# Refining a minibinder against a cellular retinoic acid-binding protein 2-like target

The starting design is an 88-residue helical minibinder that sits on a methionine-rich surface of a cellular retinoic acid-binding protein 2-like protein from Neoptera. Every structure and binding outcome described here is computed, and none is measured.

Target sequence: MASLVGNYQHVKNENLDEYFKVIGVPYIPRKMMSMTSPRLEISKAEDDKWSIRIITMMRTVELTFKIGEEFEESMPAGVTLKNVASLEEDGSLVIKSEGPNNTKVTRKYDLQDDQIILTMTHEESGIAAKRYFQKIP

Starting design: GYKKIEKELGKLMKKAADMDIDELKETVKWLIEFFPFDDDFKKKIRKELKKAKKAEKNKKDPKEIKKALAKVILIIMKRFVKKKKDEQ

Folding the sequences together gives this model.
């Protein structure tokens, strides 16, 4: 089973603007986010702690977690997400998130050949976006 | 590259001119929180936000409040263009 661990460069998006719109990102910020091409780093330490780093020209955002253990993520506007990550049998990594007002989103990291496809789904509406990342050395 | 991004951001600034004060405030909040900046840049943004808050507190013409908020957005966009230019 191929590992998600590695470095990846963003190559394209699908439906990203509609996803950001439904989760409440204002017009100007969501258009600017569509102009970014982050680098994605996924690592796993010897104690099975995972790290996902999203590296842009502006900042690096890092999530650290263990499978099955709830972790918090700070979002804009003082919003806190409560997240649980799981590994599926096909090797994909799924983070299920719950925010205020019963908001539920899912982020799924799939490795297909040498690309990670990140699918972000707003569960209540079913609206989803994809970000494609190409493996780099 | 950055010339295309600069042109698109110009279009977004025209859109900002049509926003009311609440829309502009939410936009600034998201831009600052979603695109975190170094401490020096944050200090610059805070200084400009103080001008907008003072204008609002003194009940100045809504156009002056909007102008102050739009200036913050422009400052953030210029930093974004500079970063894209440096990336090349």
């Amino acid at each position: 089973m191929a590992s998600l661990v590695g470095n990846y460069q963003h190559v394209k998006n699908e439906n990203l603007d509609e996803y950001f719109k439904v989760i409440g990102v204002p017009y100007i910020p969501r258009k600017m986010m569509s102009m970014t091409s982050p680098r994605l780093e996924i690592s796993k330490a010897e104690d099975d702690k995972w790290s996902i780093r999203i590296i842009t020209m502006m900042r690096t955002v890092e999530l650290t977690f263990k499978i099955g253990e709830e972790f918090e993520e700070s979002m804009p506007a003082g919003v806190t997400l409560k997240n649980v990550a799981s590994l599926e049998e096909d090797g994909s990594l799924v983070i299920k998130s719950e925010g205020p007002n019963n908001t539920k989103v899912t982020r799924k990291y799939d490795l297909q050949d040498d690309q990670i496809i990140l699918t972000m789904t707003h569960e209540e509406s079913g609206i989803a976006a994809k970000r494609y990342f190409q493996k780099i050395p | 590259g950055y010339k295309k991004i600069e042109k698109e951001l110009g279009k977004l600034m025209k859109k900002a001119a049509d926003m009311d004060i609440d829309e502009l405030k939410e936009t600034v909040k998201w831009l600052i929180e979603f695109f975190p900046f170094d401490d020096d840049f944050k200090k610059k943004i805070r200084k400009e936000l103080k001008k907008a808050k003072k204008a609002e507190k003194n009940k100045k013409d809504p156009k002056e409040i909007k102008k102050a908020l739009a200036k913050v957005i422009l400052i953030i966009m210029k930093r974004f263009v500079k970063k894209k230019k440096d990336e090349q």

The binder's helix 1 lies along the target's helical stretch from Tyr27 to Met35. Helix 2 and the following loop run from target Val25 and Pro29 across to Pro76, hydrogen bonding to Arg59 and the Ala77 backbone. Helix 4 covers target Met32, Met57 and Met58.

Each round makes substitutions in the current lead, the best design so far, and is judged against it.

## Round 1: M77I + F80V

In helix 4, binder Met77 touches target Ile28 and Met32, while Phe80 spans target Met32, Met35, Thr36 and Met57. Once M77I + F80V is introduced, the predicted interaction weakens.

Ile77 keeps only target Met32, and Val80 reaches only Met58. These shorter, branched side chains probably leave the hydrophobic surface underfilled. The starting design remains the lead.

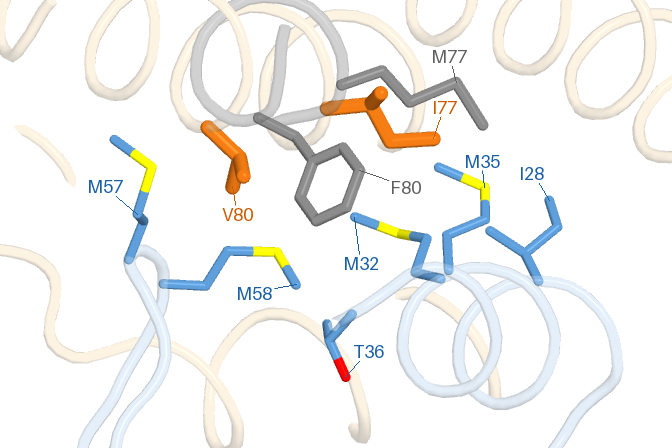
M77I and F80V near target Ile28, Met32, Met35 and Met58, with old side chains gray, new ones orange and target residues blue. The close-ups each come from a single predicted structure, whose polar contacts are dashed; the text counts only contacts that most of the models share.

## Round 2: E33D + F37V

Binder Glu33, in helix 2, rests on target Pro76 and hydrogen bonds to the Ala77 backbone. Phe37, in the following loop, touches target Met58. Given E33D + F37V, predicted binding rises.

Asp33 keeps both interactions and adds a backbone hydrogen bond to target Arg59, while Val37 makes no lasting contact. The shorter acid may seat helix 2 more closely, though either substitution could be responsible. Both are carried forward.

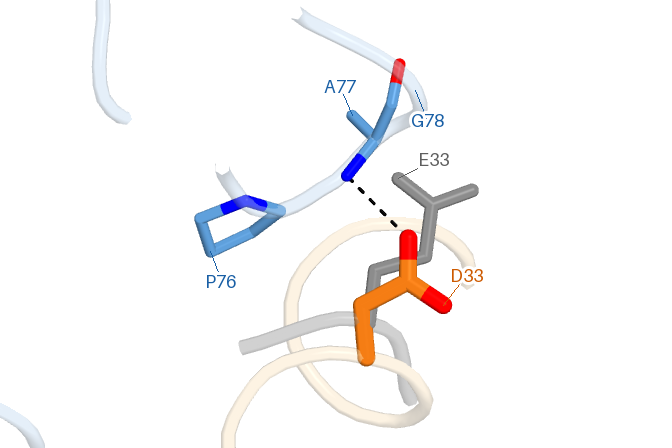
E33D beside target Pro76, Ala77 and Gly78.

## Round 3: E8I + K29Y

In the current lead, Glu8 of helix 1 touches target Met35, and Lys29 of helix 2 touches target Ala77. The E8I + K29Y variant is predicted to be less able to bind.

Ile8 still meets target Met35, but Tyr29 only grazes Ala77, and binder Leu9 loses target Met32. The added hydrophobicity apparently buys little here. The lead stands.

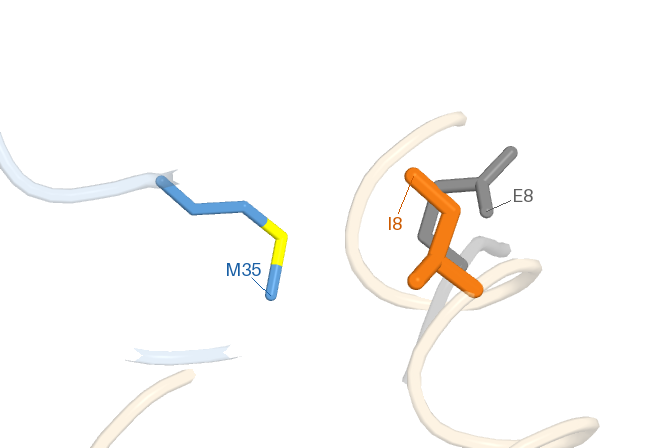
E8I beside target Met35.

## Round 4: M19D + F80V

Binder Met19, in the loop after helix 1, lies against target Tyr27 and Ile28, and Phe80 covers the patch around target Met32. Modelled in complex, the M19D + F80V variant seems a much weaker binder.

Asp19 merely brushes target Tyr27, Val80 hardly reaches Met32 and Met58, and binder Leu9 and Leu12 also lose contacts. Removing hydrophobic bulk at separate sites, and adding a charge at one, plausibly loosens the whole fit. Neither substitution is kept.

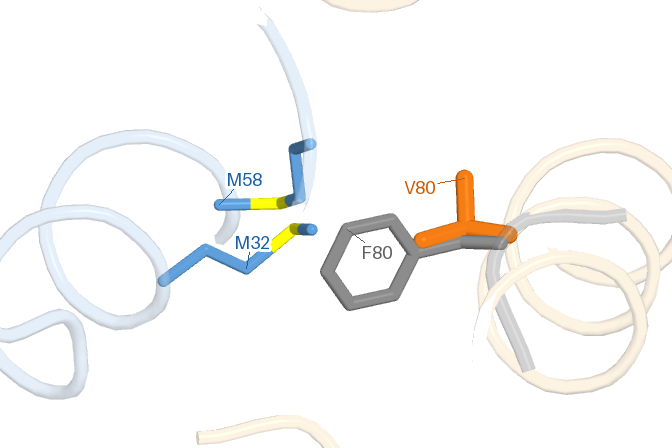
F80V near target Met32 and Met58, with the old binder superimposed on the new pose.

## Round 5: E26R + E87K

Binder Glu26, in helix 2, touches target Pro26, and Glu87, in helix 4, touches target Met57. For binding, E26R + E87K is predicted to be roughly neutral.

Arg26 skims target Pro26, and Lys87 keeps Met57. Both charges are reversed with little effect, suggesting that neither is critical against these uncharged neighbors. The lead is unchanged.

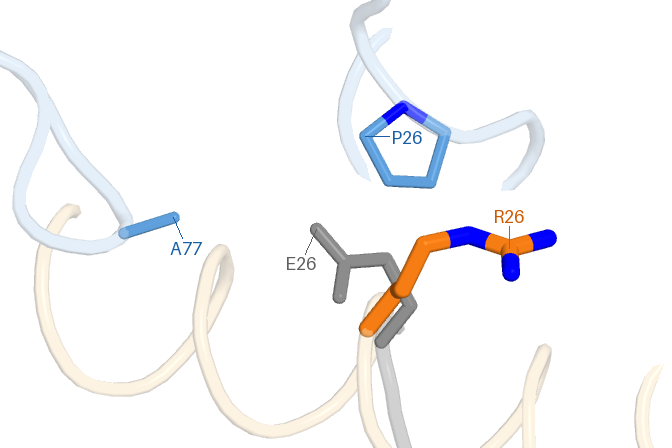
E26R near target Pro26 and Ala77.

## Round 6: K83Y + E87D

In helix 4, binder Lys83 lies against target Met57 and Met58, and Glu87 against Met57. The computed outcome of K83Y + E87D is essentially no change.

Tyr83 meets the same methionines, while Asp87 makes no consistent contact. Lysine's hydrocarbon stem may already supply what a ring can offer here. The pair is not adopted.

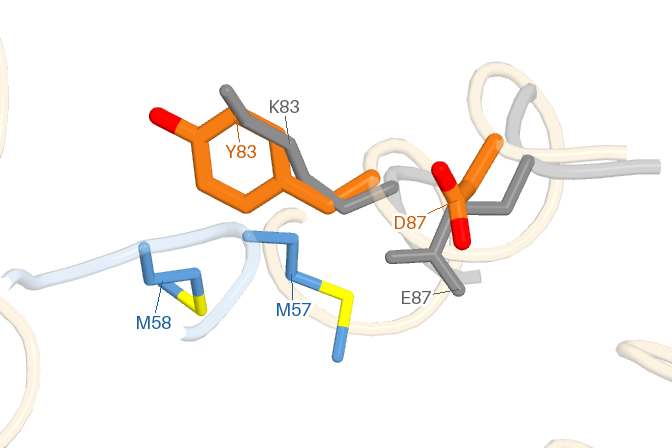
K83Y and E87D beside target Met57 and Met58.

## Round 7: F34L + E87D

Binder Phe34, at the end of helix 2, touches target Met33 and Pro76 and forms a backbone hydrogen bond to Arg59. Glu87 touches target Met57. With F34L + E87D introduced, the modelled interaction strengthens.

Leu34 and Asp87 preserve those contacts, and binder Leu31 gains target Ile28. The smaller leucine may let helix 2 settle better. E87D was part of a neutral pair in round 6, which points toward F34L without isolating it. Both enter the lead.

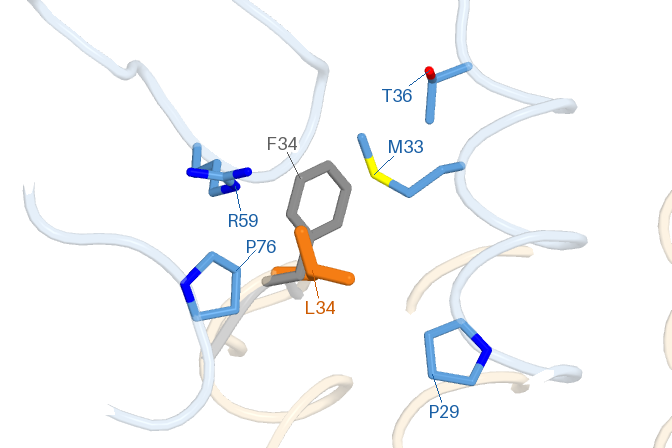
F34L among target Pro29, Met33, Thr36, Arg59 and Pro76.

## Round 8: Y2F + L34Y

Binder Tyr2, in helix 1, has no regular target contact, while Leu34 sits between target Met33 and Pro76. Given Y2F + L34Y, predicted binding drops.

Phe2 also stays clear of the target. Tyr34 adds contact with target Arg59, but binder Leu31 loses target Ile28 and Leu9 loses Met32. The larger ring may disturb the packing around it. The lead stands.

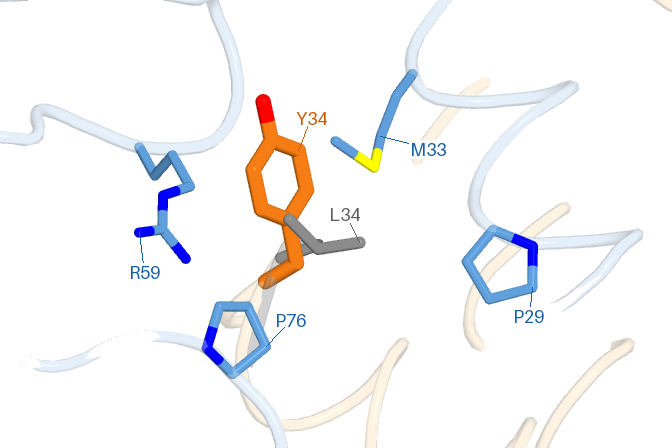
L34Y among target Pro29, Met33, Arg59 and Pro76.

## Round 9: E23D + L34Y

Binder Glu23, in helix 2, lies off the interface, and Leu34 touches target Met33 and Pro76. The E23D + L34Y variant is predicted to leave the binder less able to bind.

Asp23 makes no lasting contact. Tyr34 again leans on target Arg59, while binder Met19 and Leu31 both lose target Ile28. A similar result with a different partner casts suspicion on the tyrosine. Both substitutions are discarded.

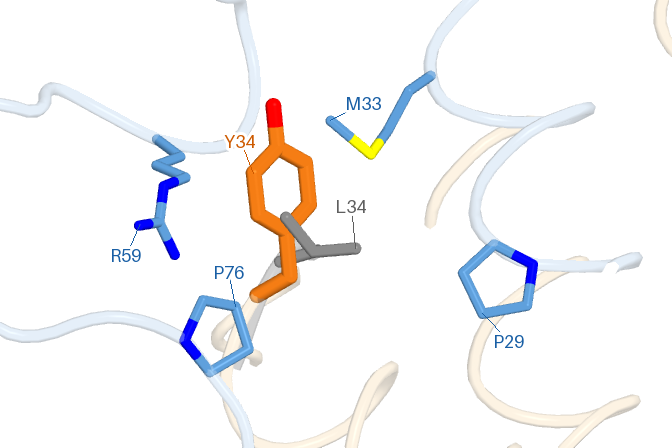
L34Y with target Pro29, Met33, Arg59 and Pro76.

## Round 10: I5F + L34Y

Binder Ile5, in helix 1, only grazes target Met35 in the current lead, and Leu34 bridges target Met33 and Pro76. In the model, the I5F + L34Y variant appears to be a weaker binder.

Phe5 rests on target Met35 and Tyr34 reaches Arg59, yet binder Leu9, Leu31 and Phe35 each give up a contact. Added bulk in one place seems to cost fit elsewhere. The lead is retained.

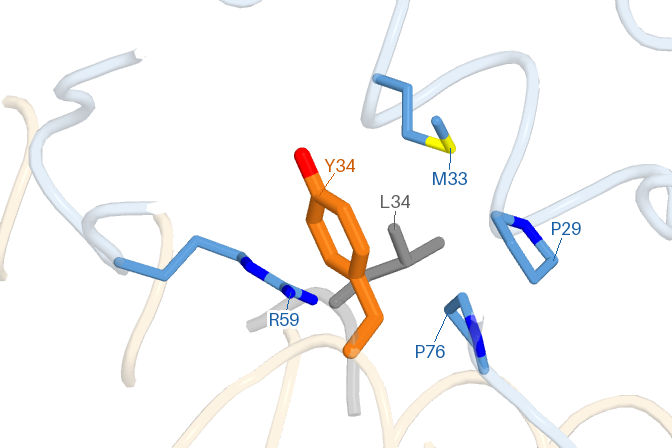
L34Y near target Pro29, Met33, Arg59 and Pro76.

## Round 11: L9V + L34Y

Binder Leu9, in helix 1, touches target Met32 and Met35, while Leu34 meets target Met33 and Pro76. For binding, L9V + L34Y is predicted to be strongly detrimental.

Tyr34 sits much as before, but Val9 has no stable hold on the target. The loss exceeds those of the earlier Tyr34 variants, suggesting that position 9 needs leucine's reach. Neither is kept.

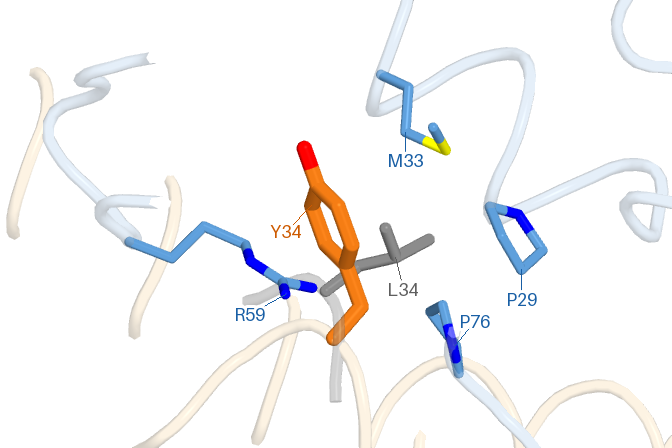
L34Y beside target Pro29, Met33, Arg59 and Pro76.

## Round 12: I5F + L31I

Binder Ile5 brushes target Met35, and Leu31, in helix 2, lies against target Ile28 and Pro29. The computed outcome of I5F + L31I is a large loss.

Ile31 keeps only target Pro29. Phe5 engages target Met35, while binder Leu9 and Phe80 lose it. The ring may displace useful contacts, and isoleucine's branching near the backbone may fit poorly, but the effects cannot be separated. The lead stands.

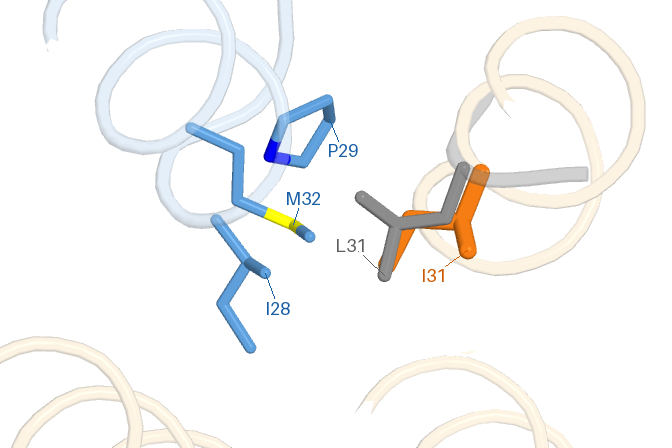
L31I beside target Ile28, Pro29 and Met32.

## Round 13: M19A + D86A

Binder Met19 touches target Ile28, while Asp86, in helix 4, has no regular target contact. Once M19A + D86A is introduced, the predicted interaction weakens sharply.

Neither alanine engages the target, and binder Leu9 loses target Met32 and Met35. Together with round 4, this suggests that a long hydrophobic side chain at position 19 helps hold helix 1 in place. The pair is dropped.

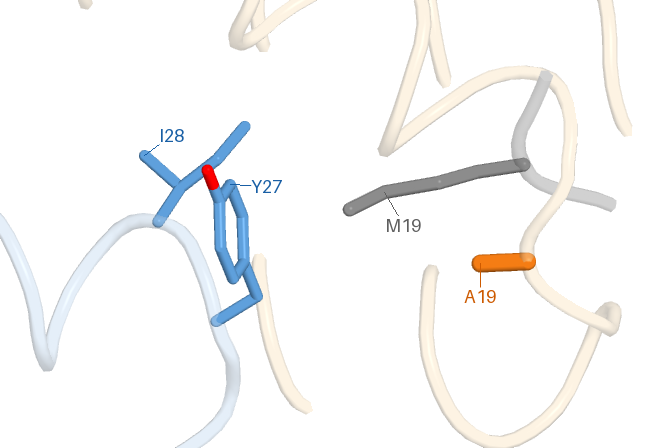
M19A near target Tyr27 and Ile28.

## Round 14: L12V + E26S

Binder Leu12, in helix 1, contacts target Tyr27, Ile28 and Lys31, while Glu26 skims target Pro26 and Ala77. Given L12V + E26S, modelled binding drops.

Val12 retains only target Ile28, and Ser26 grazes Pro26. Because position 26 seemed tolerant in round 5, valine's short reach is the likelier cause. The lead is unchanged.

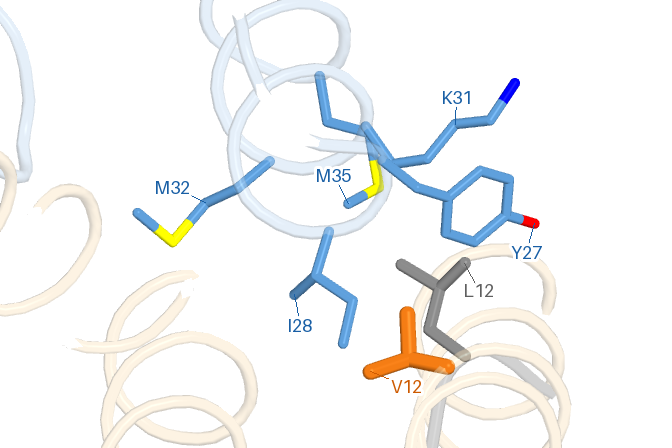
L12V among target Tyr27, Ile28, Lys31, Met32 and Met35.

## Round 15: W30S + L34Y

Binder Trp30, in helix 2, spreads across target Val25, Pro26, Pro29, Pro76 and Ala77, with Leu34 alongside on target Met33 and Pro76. The W30S + L34Y variant is expected to be less able to bind.

Ser30 keeps only target Pro26 and Pro29. Tyr34 now reaches target Val25 but lacks the hydrogen bond to Arg59, seemingly an incomplete replacement for the missing tryptophan ring. Neither is carried forward.

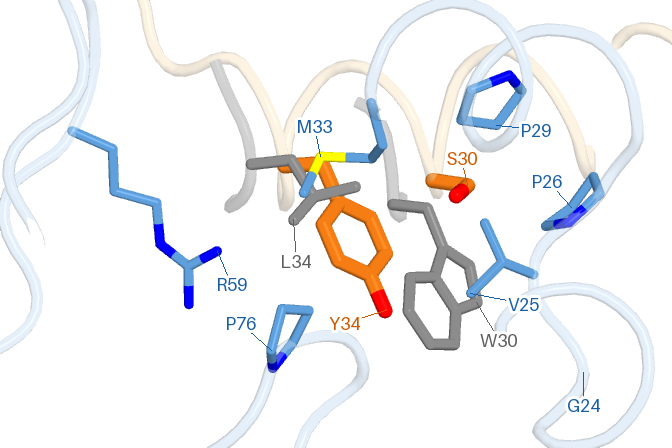
W30S and L34Y near target Val25, Pro26, Pro29, Met33, Arg59 and Pro76.

## Round 16: E26K + F35I

Binder Glu26 lightly touches target Pro26 and Ala77. Phe35, in the loop after helix 2, contacts target Met32, Met33 and Met58. Modelled in complex, the E26K + F35I variant seems a weaker binder.

Lys26 rests on target Pro26, but Ile35 keeps only Met58. Aromatic rings pair well with methionine side chains, so losing this one probably explains the decline. The lead stands.

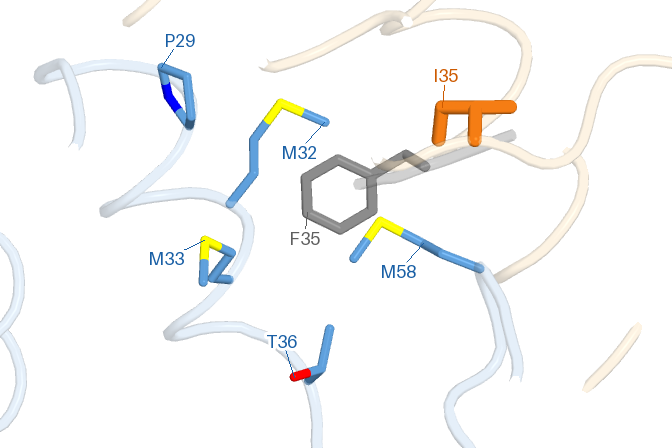
F35I among target Pro29, Met32, Met33, Thr36 and Met58.

## Round 17: L12E + L34F

Binder Leu12 touches target Tyr27, Ile28 and Lys31, and Leu34 touches target Met33 and Pro76. For binding, L12E + L34F is predicted to be highly detrimental.

Glu12 hydrogen bonds to target Tyr27 and still meets Lys31, but loses Ile28. Phe34 keeps leucine's contacts, although binder Leu31 also loses target Ile28. The new hydrogen bond probably cannot repay placing a charge on this hydrophobic surface, and restoring Phe34 may add to the cost. Both are discarded.

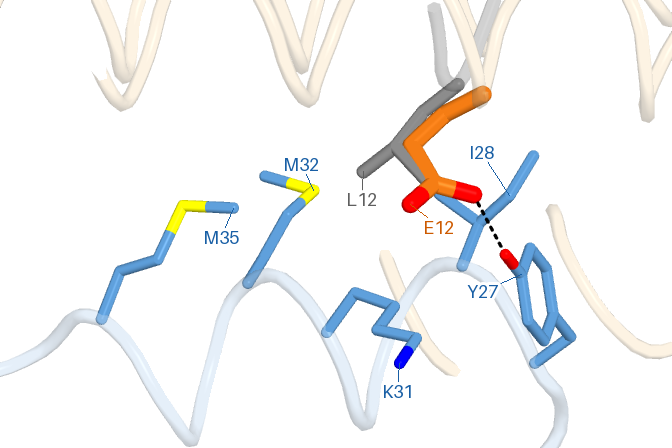
L12E among target Tyr27, Ile28, Lys31, Met32 and Met35.

## Round 18: L12V + E26Q

Binder Leu12 spans target Tyr27, Ile28 and Lys31, while Glu26 brushes target Pro26 and Ala77. The computed outcome of L12V + E26Q is a loss.

Gln26 sits much as glutamate does, whereas Val12 again holds only target Ile28. Binder Phe35 also loses target Met32 and Met33. The echo of round 14 supports the inference that valine is too short here. The lead is retained.

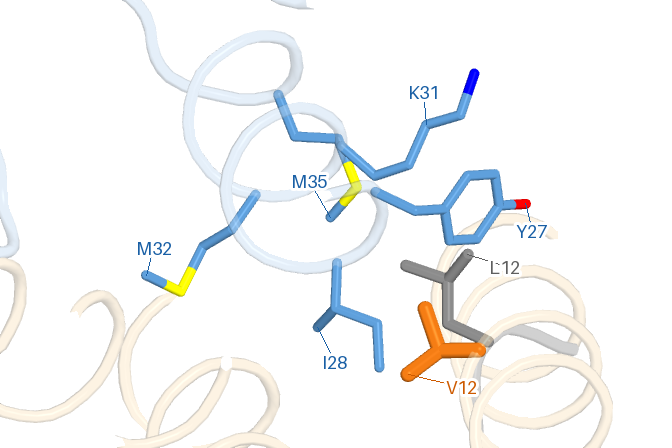
L12V beside target Tyr27, Ile28, Lys31, Met32 and Met35.

## Round 19: K29A + W30F

Binder Lys29 touches target Ala77, and Trp30 extends from target Val25 to Pro76 and Ala77. With K29A + W30F introduced, the predicted interaction weakens.

Ala29 loses hold of the target. Phe30 keeps tryptophan's other contacts but misses target Ala77, so thinner coverage of that edge is a plausible cause. Neither substitution is kept.

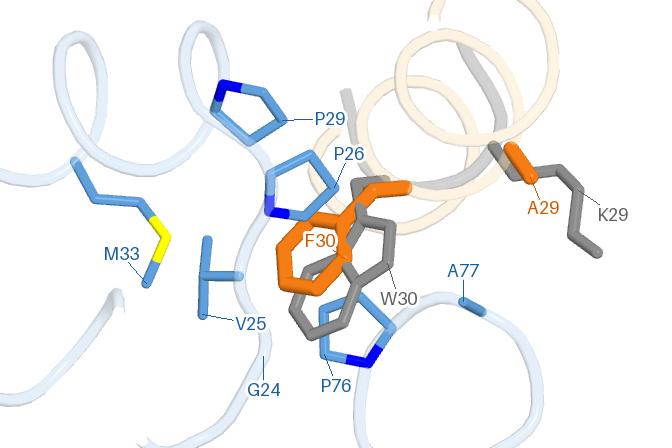
K29A and W30F near target Val25, Pro26, Pro29, Pro76 and Ala77.

## The final design

The best design is the lead from round 7, carrying E33D + F34L + F37V + E87D. It is predicted to bind far better than the start, and its interface is modelled with confidence.

Final design: GYKKIEKELGKLMKKAADMDIDELKETVKWLIDLFPVDDDFKKKIRKELKKAKKAEKNKKDPKEIKKALAKVILIIMKRFVKKKKDDQ

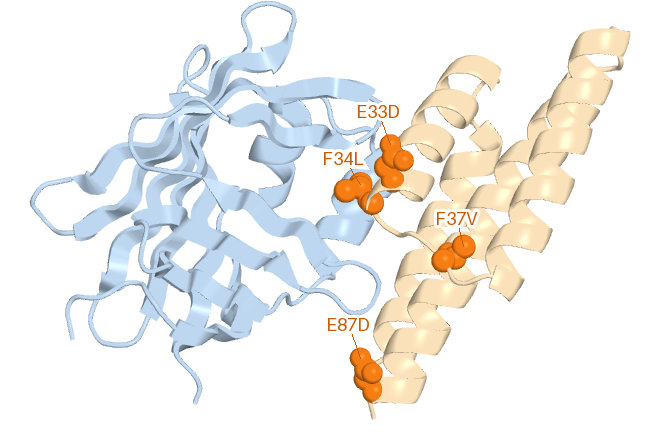
The whole final complex, with the target pale blue, the binder pale orange and side chains that differ from the start as orange spheres.

## What this target wants from a binder

The predictions favor well-fitted hydrophobic side chains, although paired substitutions make each position's role an inference. Binder Leu9, Leu12, Met19 and Leu31 supply the reach to cover the target helix from Tyr27 to Met35. Large aromatics are preferred at binder Trp30, over target Val25 and the nearby prolines, and at Phe35 and Phe80, against the methionines around target Met32.

Near target Pro76, the favored combination is Asp33, hydrogen bonded to the target's Ala77 backbone, and a medium-sized Leu34, whose backbone bonds to target Arg59. Binder positions 26, 83 and 87 appear more tolerant, and position 37 need not be aromatic.

The models argue against shortening the hydrophobic anchors, swapping them for valine or isoleucine, placing acids at binder positions 12 or 19, and putting tyrosine at 34. A new contact appears worthwhile only when the surrounding packing survives.